A binder for this site on ribosome-binding factor A, from a Clostridia bacterium, faced a mixed chemical problem. It had to cover hydrophobic side chains on helices and strands while also satisfying the charges and exposed backbone of the loops beside them. The binder was a nanobody, numbered here sequentially along its chain, as is the target. Every structure and binding outcome below was computed, and none was measured.

Target sequence: MPNIDRVNSELQKHISEIIMHELRDPRLCGILTVIEVRTTNDLSYARVHVSYYGDEDKRKAVFDALKSSVNYIRRLLKTRVLLRNIPTLQIVEDTSAEYSVRISKIIDEATKNLKDDENI

Starting nanobody: DVQLVESGGGVVQPGGSLRLSCVASGYPLNFHLVGWYRQAPGKEREKVAHILSASHIEYADSAKGRFTISRDESKNTVYLQMNSLRPEDTAAYYCRAIDVNKGTSYWGQGTLVTVSS

In silico complex, binder last:
């Protein structure tokens, strides 16, 4: 019997990789972060909590594109995770202000000049 | 794997303009924070601009008012329009795509910009 916390962690990892590398819908943009995955114990369903950082006027189109991709994502998961059943995915939008602050800070750190010795 | 290719560099006179392009092959740039960096001979590599989206753009002070970063999702391309070029803009210009969630980045090979009379 799979540990559900491990199932959630494996799904989070692989769903994040699929979103970043396998989806080609041009409506997808900005930074998408899989915050958590919550799977039912019978592996029938998984809620995938996703946060978005980007243009607010594109948010709806981004989540519409992501939701339209769930069957493709599930198909890819079948070849990437060792589970007896791959759950049906439901995308749930997470709109935390804390997420936006965290992403802004990461962006600021990542885009500093590349002079490590001068960052003091 | 991911490969970024810059183009559009060249030799121009002061006051001239150039448009740099950064194209990713097999890798959708629209999920990434994309930036232009430059390195003049004997200097450290410095940020010029970065873009996530139309409402999330930042410029270095040296670029403000003269350079414009933009993105064309349909062509998987990010541009840097450089106007009013000065000799101090002479550098190799590099495109960088940043995966913010993983904290990893990819660099292009660079394109040379020379501003001289």

The starting design, which served as the first lead, set CDR1 against target residues M20, H21 and L28, CDR2 against target G30, I31 and Y53 to D55, and CDR3 against target I31 to T33 and the helix bearing I107. Each trial made one or more swaps in the nanobody and was compared with the current lead.

In trial 1, the effect of F31W/S53Y/S55K on predicted binding was detrimental. Binder F31 in CDR1 had packed on target M20 and L28, and both CDR2 serines had hydrogen-bonded to target D55. All three replacements were larger, but the variant had no reliable pose, and the loss could not be assigned to any one swap.

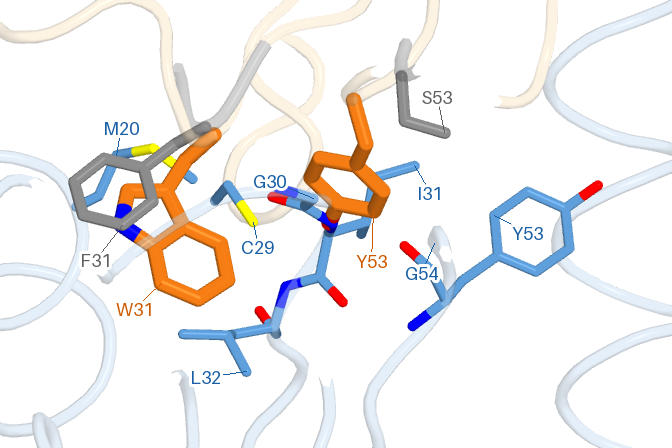
F31W and S53Y laid onto the earlier pose near target M20, C29 and Y53, with old side chains gray, new ones orange and target residues blue. Here and below, any dashes link polar atoms that lie close in one sampled model; a bond that most other predictions lack is treated as absent in the text.

With the current lead as the baseline, S53K in trial 2 sharply lowered predicted affinity. A lysine might seem a natural partner for target D55, yet no dependable pose emerged. The short serine probably made its hydrogen bond in a space that suited a long, flexible chain poorly.

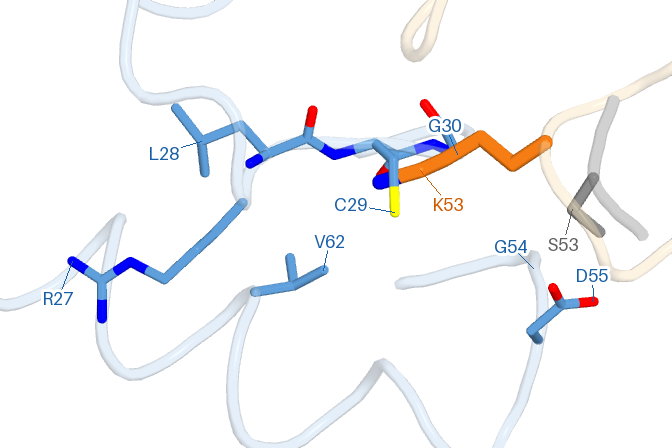
S53K laid onto the earlier pose near target C29, G30, G54 and D55.

Trial 3, G26E/Y27V/S53P, was predicted to be strongly affinity-reducing. In CDR1, binder G26 had only grazed target R24, while Y27 had packed on target H21. Proline at binder position 53 removed the hydroxyl that bonded to target D55. The complex could not be modelled with confidence, and the three effects remained entangled.

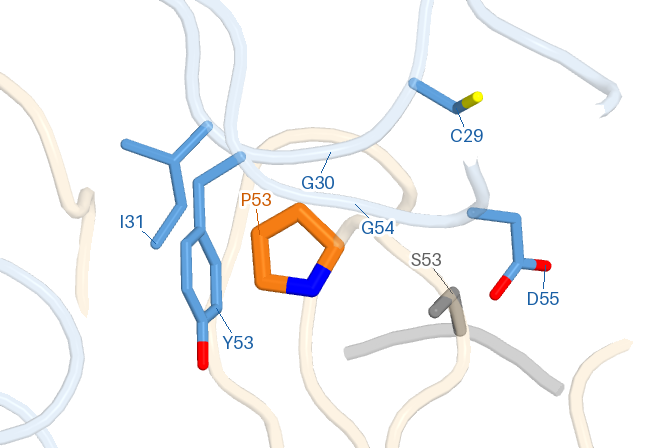
S53P laid onto the earlier pose near target G30, Y53, G54 and D55.

The predicted effect of N101R on binding, in trial 4, was unfavorable. Binder N101 in CDR3 had hydrogen-bonded to the backbone of target L32 and to T33, on which it also packed. Arginine kept the backbone bond and reached target M20 and I31 but gave up T33, apparently a poor exchange.

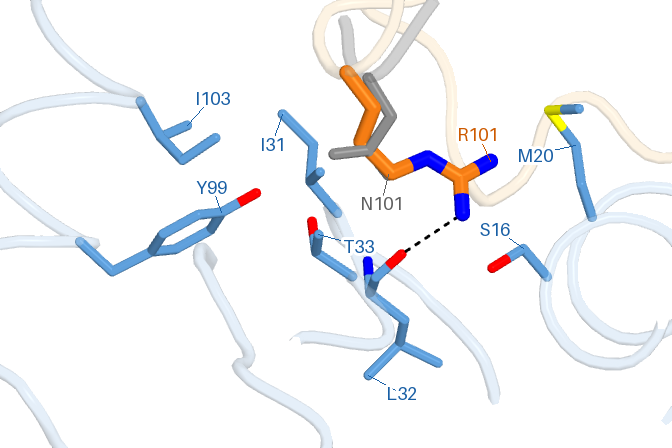
N101R beside target M20, I31, L32 and T33.

Relative to the current lead, N101T in trial 5 lowered predicted affinity and left the pose uncertain. Threonine is polar, but branched and shorter in reach. Together, the two swaps suggested that asparagine's amide had the right geometry to engage target L32 and T33 at once.

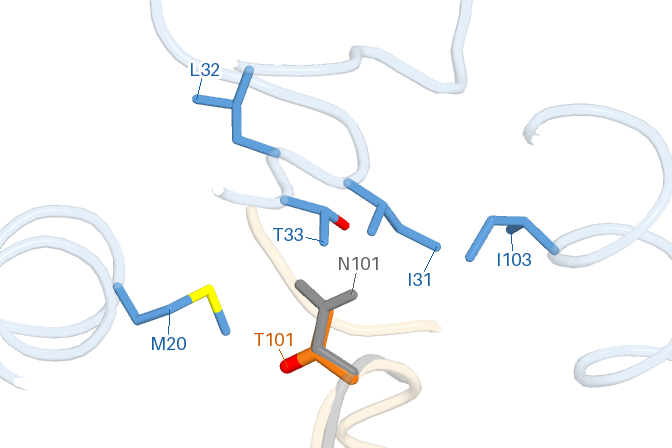
N101T near target I31, L32 and T33.

Trial 6 marked S55D as affinity-enhancing in the prediction, and this variant became the current lead. The new binder aspartate kept the backbone hydrogen bond to target D55 and packed against it, but lost the serine's other bond and sat near the like charges of target D55 and D57. Elsewhere, binder F31 gained contact with target C29. These contacts did not readily explain the gain.

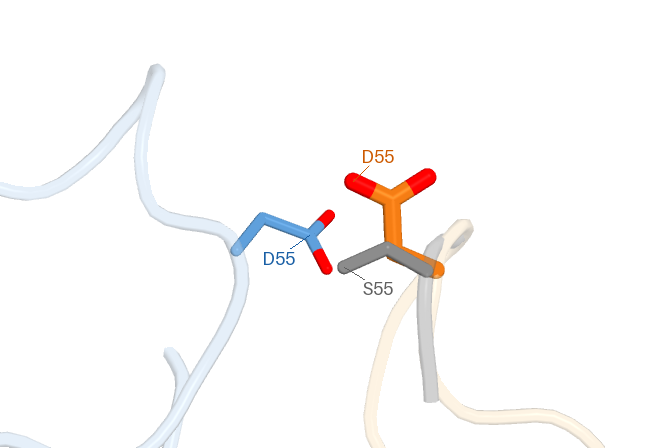
S55D beside target D55.

In trial 7, the effect of H50L on modelled binding was detrimental. Both side chains packed on target T111 from the base of CDR2, and the variant even added framework contacts, from binder R45 to target L114 and from K47 to the T111 backbone. Histidine's flat, polar ring may have suited the threonine better, though the contacts gave no clear reason.

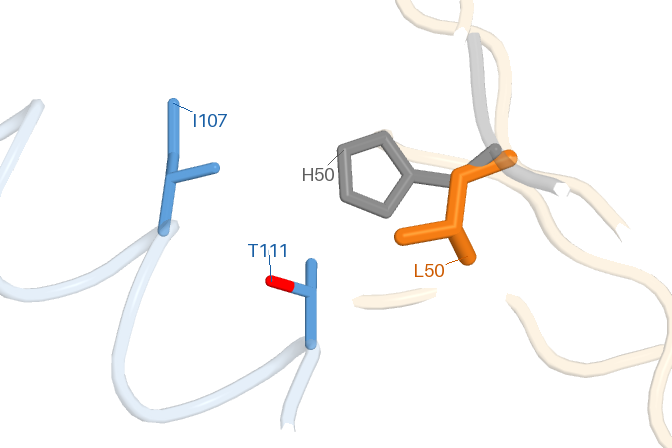
H50L near target I107 and T111.

Against the current lead, L33Q in trial 8 greatly lowered predicted affinity. Binder L33, at the end of CDR1, had rested on target I107. Glutamine offered that hydrocarbon a polar amide, a likely mismatch, and the variant found no convincing pose.

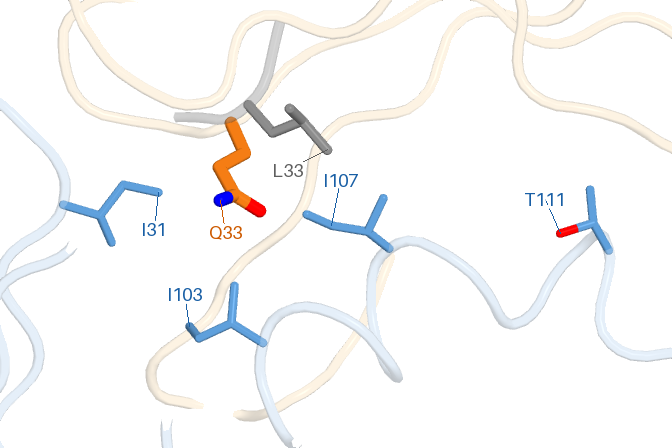
L33Q near target I31, I103, I107 and T111.

L33S, in trial 9, was also computed to be strongly affinity-reducing, again without a trustworthy pose. Serine is both smaller and more polar than leucine, so it presumably left target I107 without its hydrophobic cover.

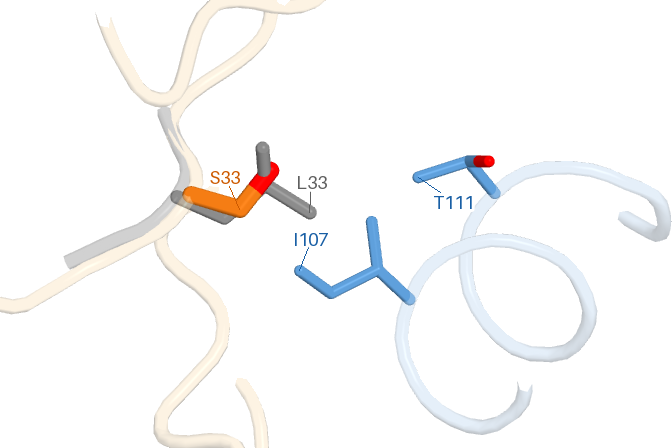
L33S near target I107 and T111.

The effect of F31R on predicted binding, in trial 10, was strongly favorable, and the swap was carried forward. In the current lead, binder F31 had packed on target I19, M20, L28, C29 and L32. Arginine still packed on M20 and L28 and added hydrogen bonds to the backbone of target I19 and L23. Its aliphatic stem probably served the hydrophobic patch while its guanidinium satisfied carbonyls at the end of the helix, which phenylalanine cannot do. Binder N30 also gained contact with target C29, and binder K102 formed a salt bridge with target E17.

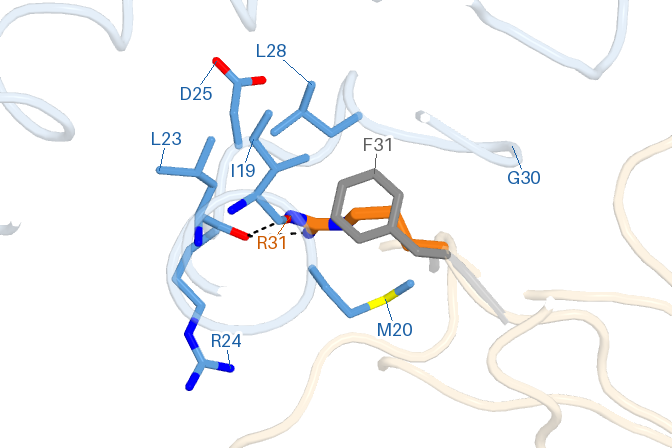
F31R among target I19, M20, L23 and L28.

With that design as the baseline, H32F/E58N/K102F in trial 11 raised predicted affinity and became the current lead. Binder F32 packed on target M20 as the histidine had, and binder position 58 made no lasting contact in either form. In CDR3, F102 traded the salt bridge for packing on target S16, E17 and M20. Binder Y27 gained contacts with target M20 and R24, including a bond to the M20 backbone, while binder V100 lost target I103. Fuller burial of the methionine was a plausible cause, but no swap was tested alone.

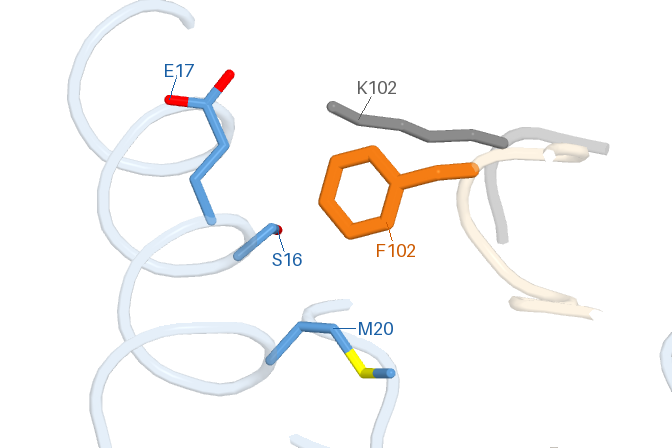
K102F beside target S16, E17 and M20.

Trial 12 classed T104R as affinity-neutral in the model, and it was not kept. The CDR3 threonine had no consistent target contact, and arginine merely brushed target D117. Small shifts elsewhere, such as binder V100 exchanging target I106 for I103, brought no evident net benefit.

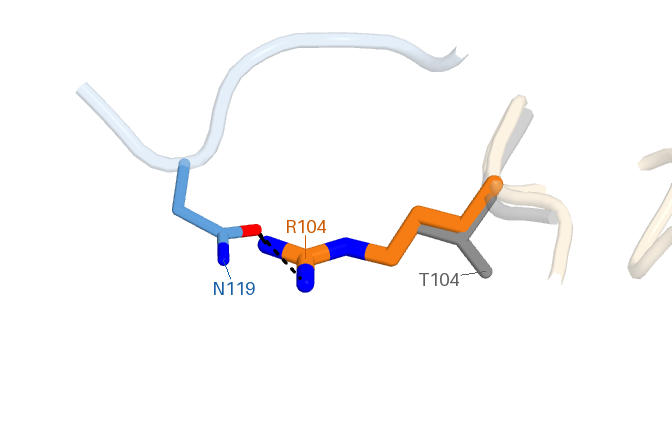
T104R near target N119.

In trial 13, the computed effect of L33W on binding was detrimental, though less so than that of the polar swaps there. Tryptophan still packed on target I107, but binder N30 and A54 lost their hydrogen bonds to target L28 and D55, despite some gains elsewhere. The large ring may have displaced the neighboring loops, implying that this position needed the right size as well as hydrophobicity.

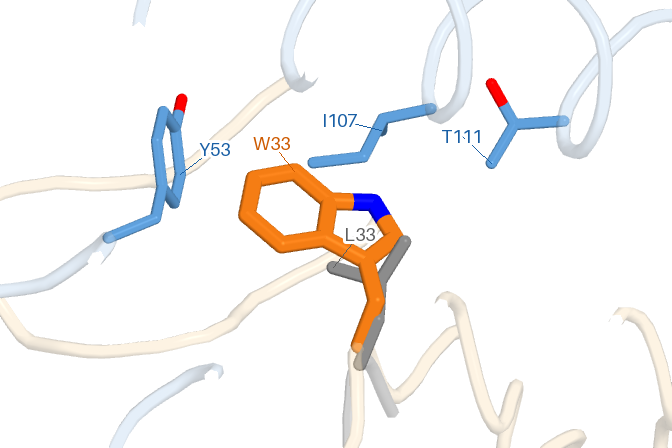
L33W near target Y53, I107 and T111.

Compared with the current lead, L29I in trial 14 kept predicted affinity near baseline and was set aside. Neither isomer at this CDR1 position engaged the target steadily, and the loss of packing between binder R31 and target C29 seemed to cost little.

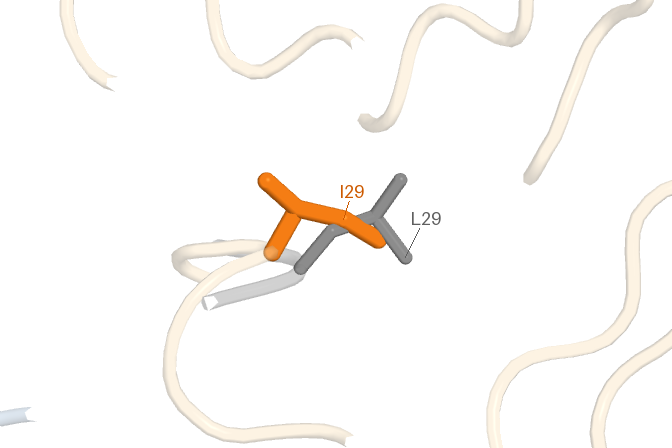
L29I, with no target residue close enough to be drawn.

Trial 15, D99G, was predicted to be affinity-reducing. Binder D99 in CDR3 had packed on target M20, and glycine lost that contact. The pose shifted, with new contacts to target T111 but without the hydrogen bonds from binder N30 to target L28 and G30. The aspartate may have helped hold the loops in register, a role for which glycine is too flexible.

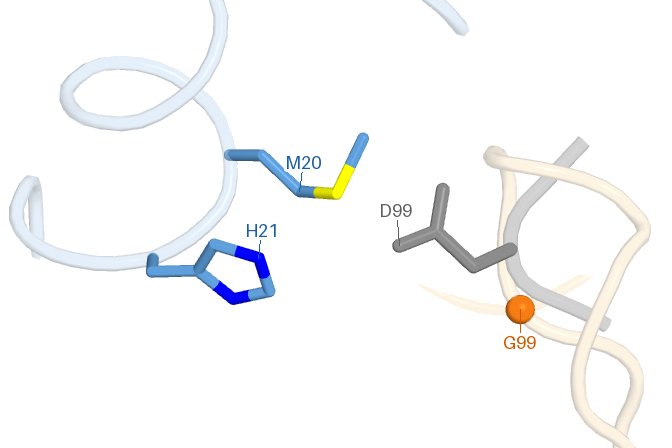
D99G near target M20 and H21.

The effect of L52R on modelled binding, in trial 16, was severely detrimental. Binder L52 in CDR2 had packed on target G30, I31 and Y53. Arginine retained the last two, but binder N30 and A54 lost their bonds to target L28 and D55, and a new salt bridge from binder E73 to target K58 did not compensate. A long, charged side chain probably fitted this largely nonpolar patch poorly.

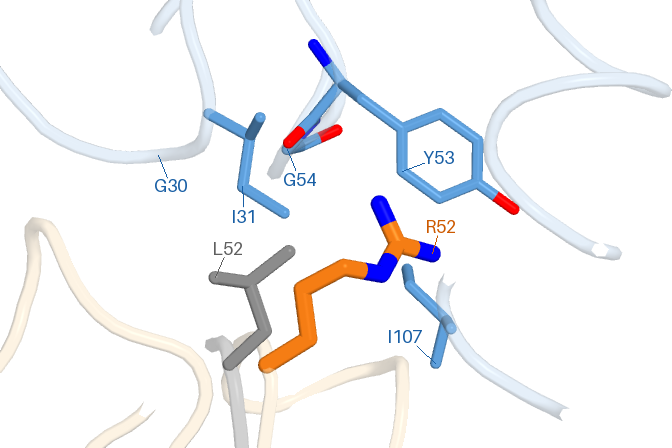
L52R among target G30, I31 and Y53.

In trial 17, D55N left predicted affinity about level with the current lead, which kept its aspartate. Asparagine preserved the packing and backbone bond to target D55 and replaced the like-charge pairing with a hydrogen bond. Since this brought no clear gain, the shape shared by the two residues may have mattered more than charge.

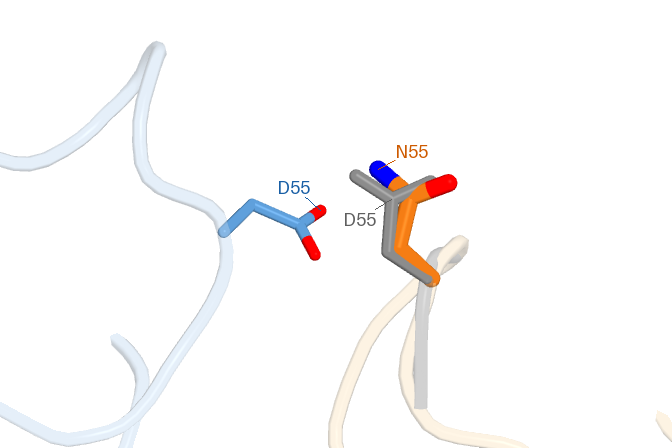
D55N beside target D55.

I98V, in trial 18, was computed to be affinity-neutral and was not adopted. Shortening this CDR3 side chain reduced its packing on target A110 to a glancing touch, while binder E44 gained contact with target K115. Close packing on the alanine appeared dispensable.

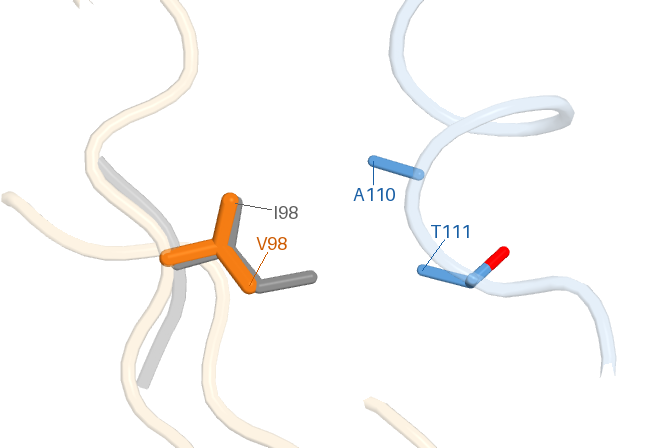
I98V near target A110 and T111.

In trial 19, the effect of Y27I/S53H/D99I on predicted binding was unfavorable. Binder Y27 had bonded to the backbone of target M20 and L23 and packed on M20, H21 and R24, and isoleucine kept none of this. Binder H53 packed on target G54 and D55 in place of the serine's hydrogen bond, while I99 still touched target M20. Binder N30, A54 and D55 also lost hydrogen bonds. Any of the three swaps could have contributed.

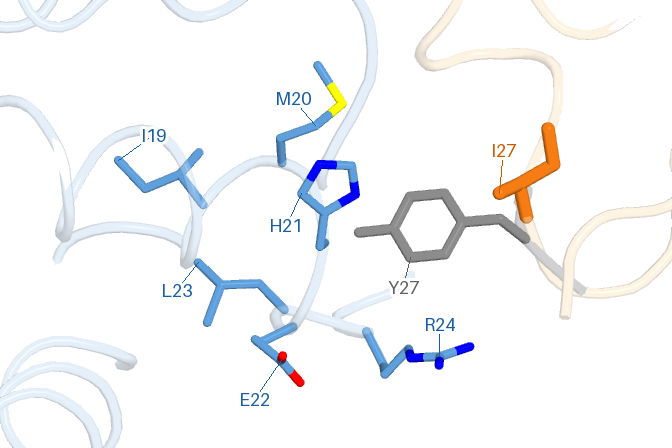
Y27I near target M20, H21, L23 and R24.

The best design was therefore the one from trial 11, carrying F31R/H32F/S55D/E58N/K102F. It had a confidently modelled interface and was predicted to bind far better than the starting nanobody.

Final nanobody: DVQLVESGGGVVQPGGSLRLSCVASGYPLNRFLVGWYRQAPGKEREKVAHILSADHINYADSAKGRFTISRDESKNTVYLQMNSLRPEDTAAYYCRAIDVNFGTSYWGQGTLVTVSS

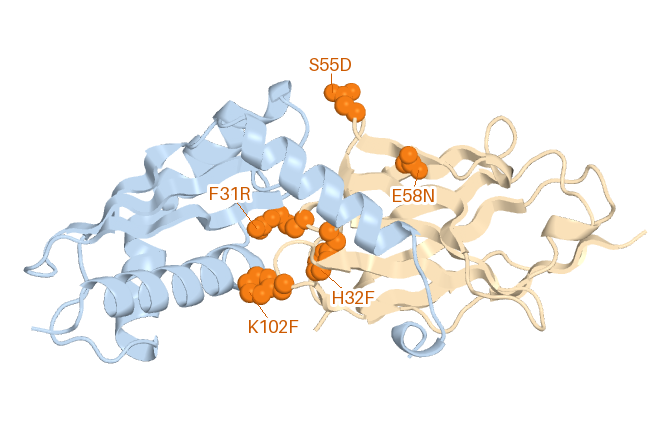
The whole final complex, with the target pale blue, the binder pale orange and the side chains that differ from the start shown as orange spheres.

The predictions favored a binder that surrounded target M20 while hydrogen-bonding to the nearby backbone. Arginine at binder position 31 did both and gave the clearest single gain. Binder Y27, F32, D99 and F102 completed that enclosure, although the aromatic residues were never varied alone. On the hydrophobic surface, the models preferred leucine at binder positions 33 and 52, facing target I107 and the G30, I31 and Y53 patch, with histidine at 50 against target T111. The polar contacts favored compact side chains: asparagine at binder 101 for target L32 and T33, and serine at 53 with aspartate or asparagine at 55 for target D55. Binder positions 29, 98 and 104 tolerated the swaps tried.

The predictions argued against polar or oversized residues at binder position 33, long cations at 52, 53 or 101, and glycine at 99. Charge pairing alone was a poor guide, and several weaker variants shared the loss of the hydrogen bonds that tied binder N30 and A54 to the target's loops.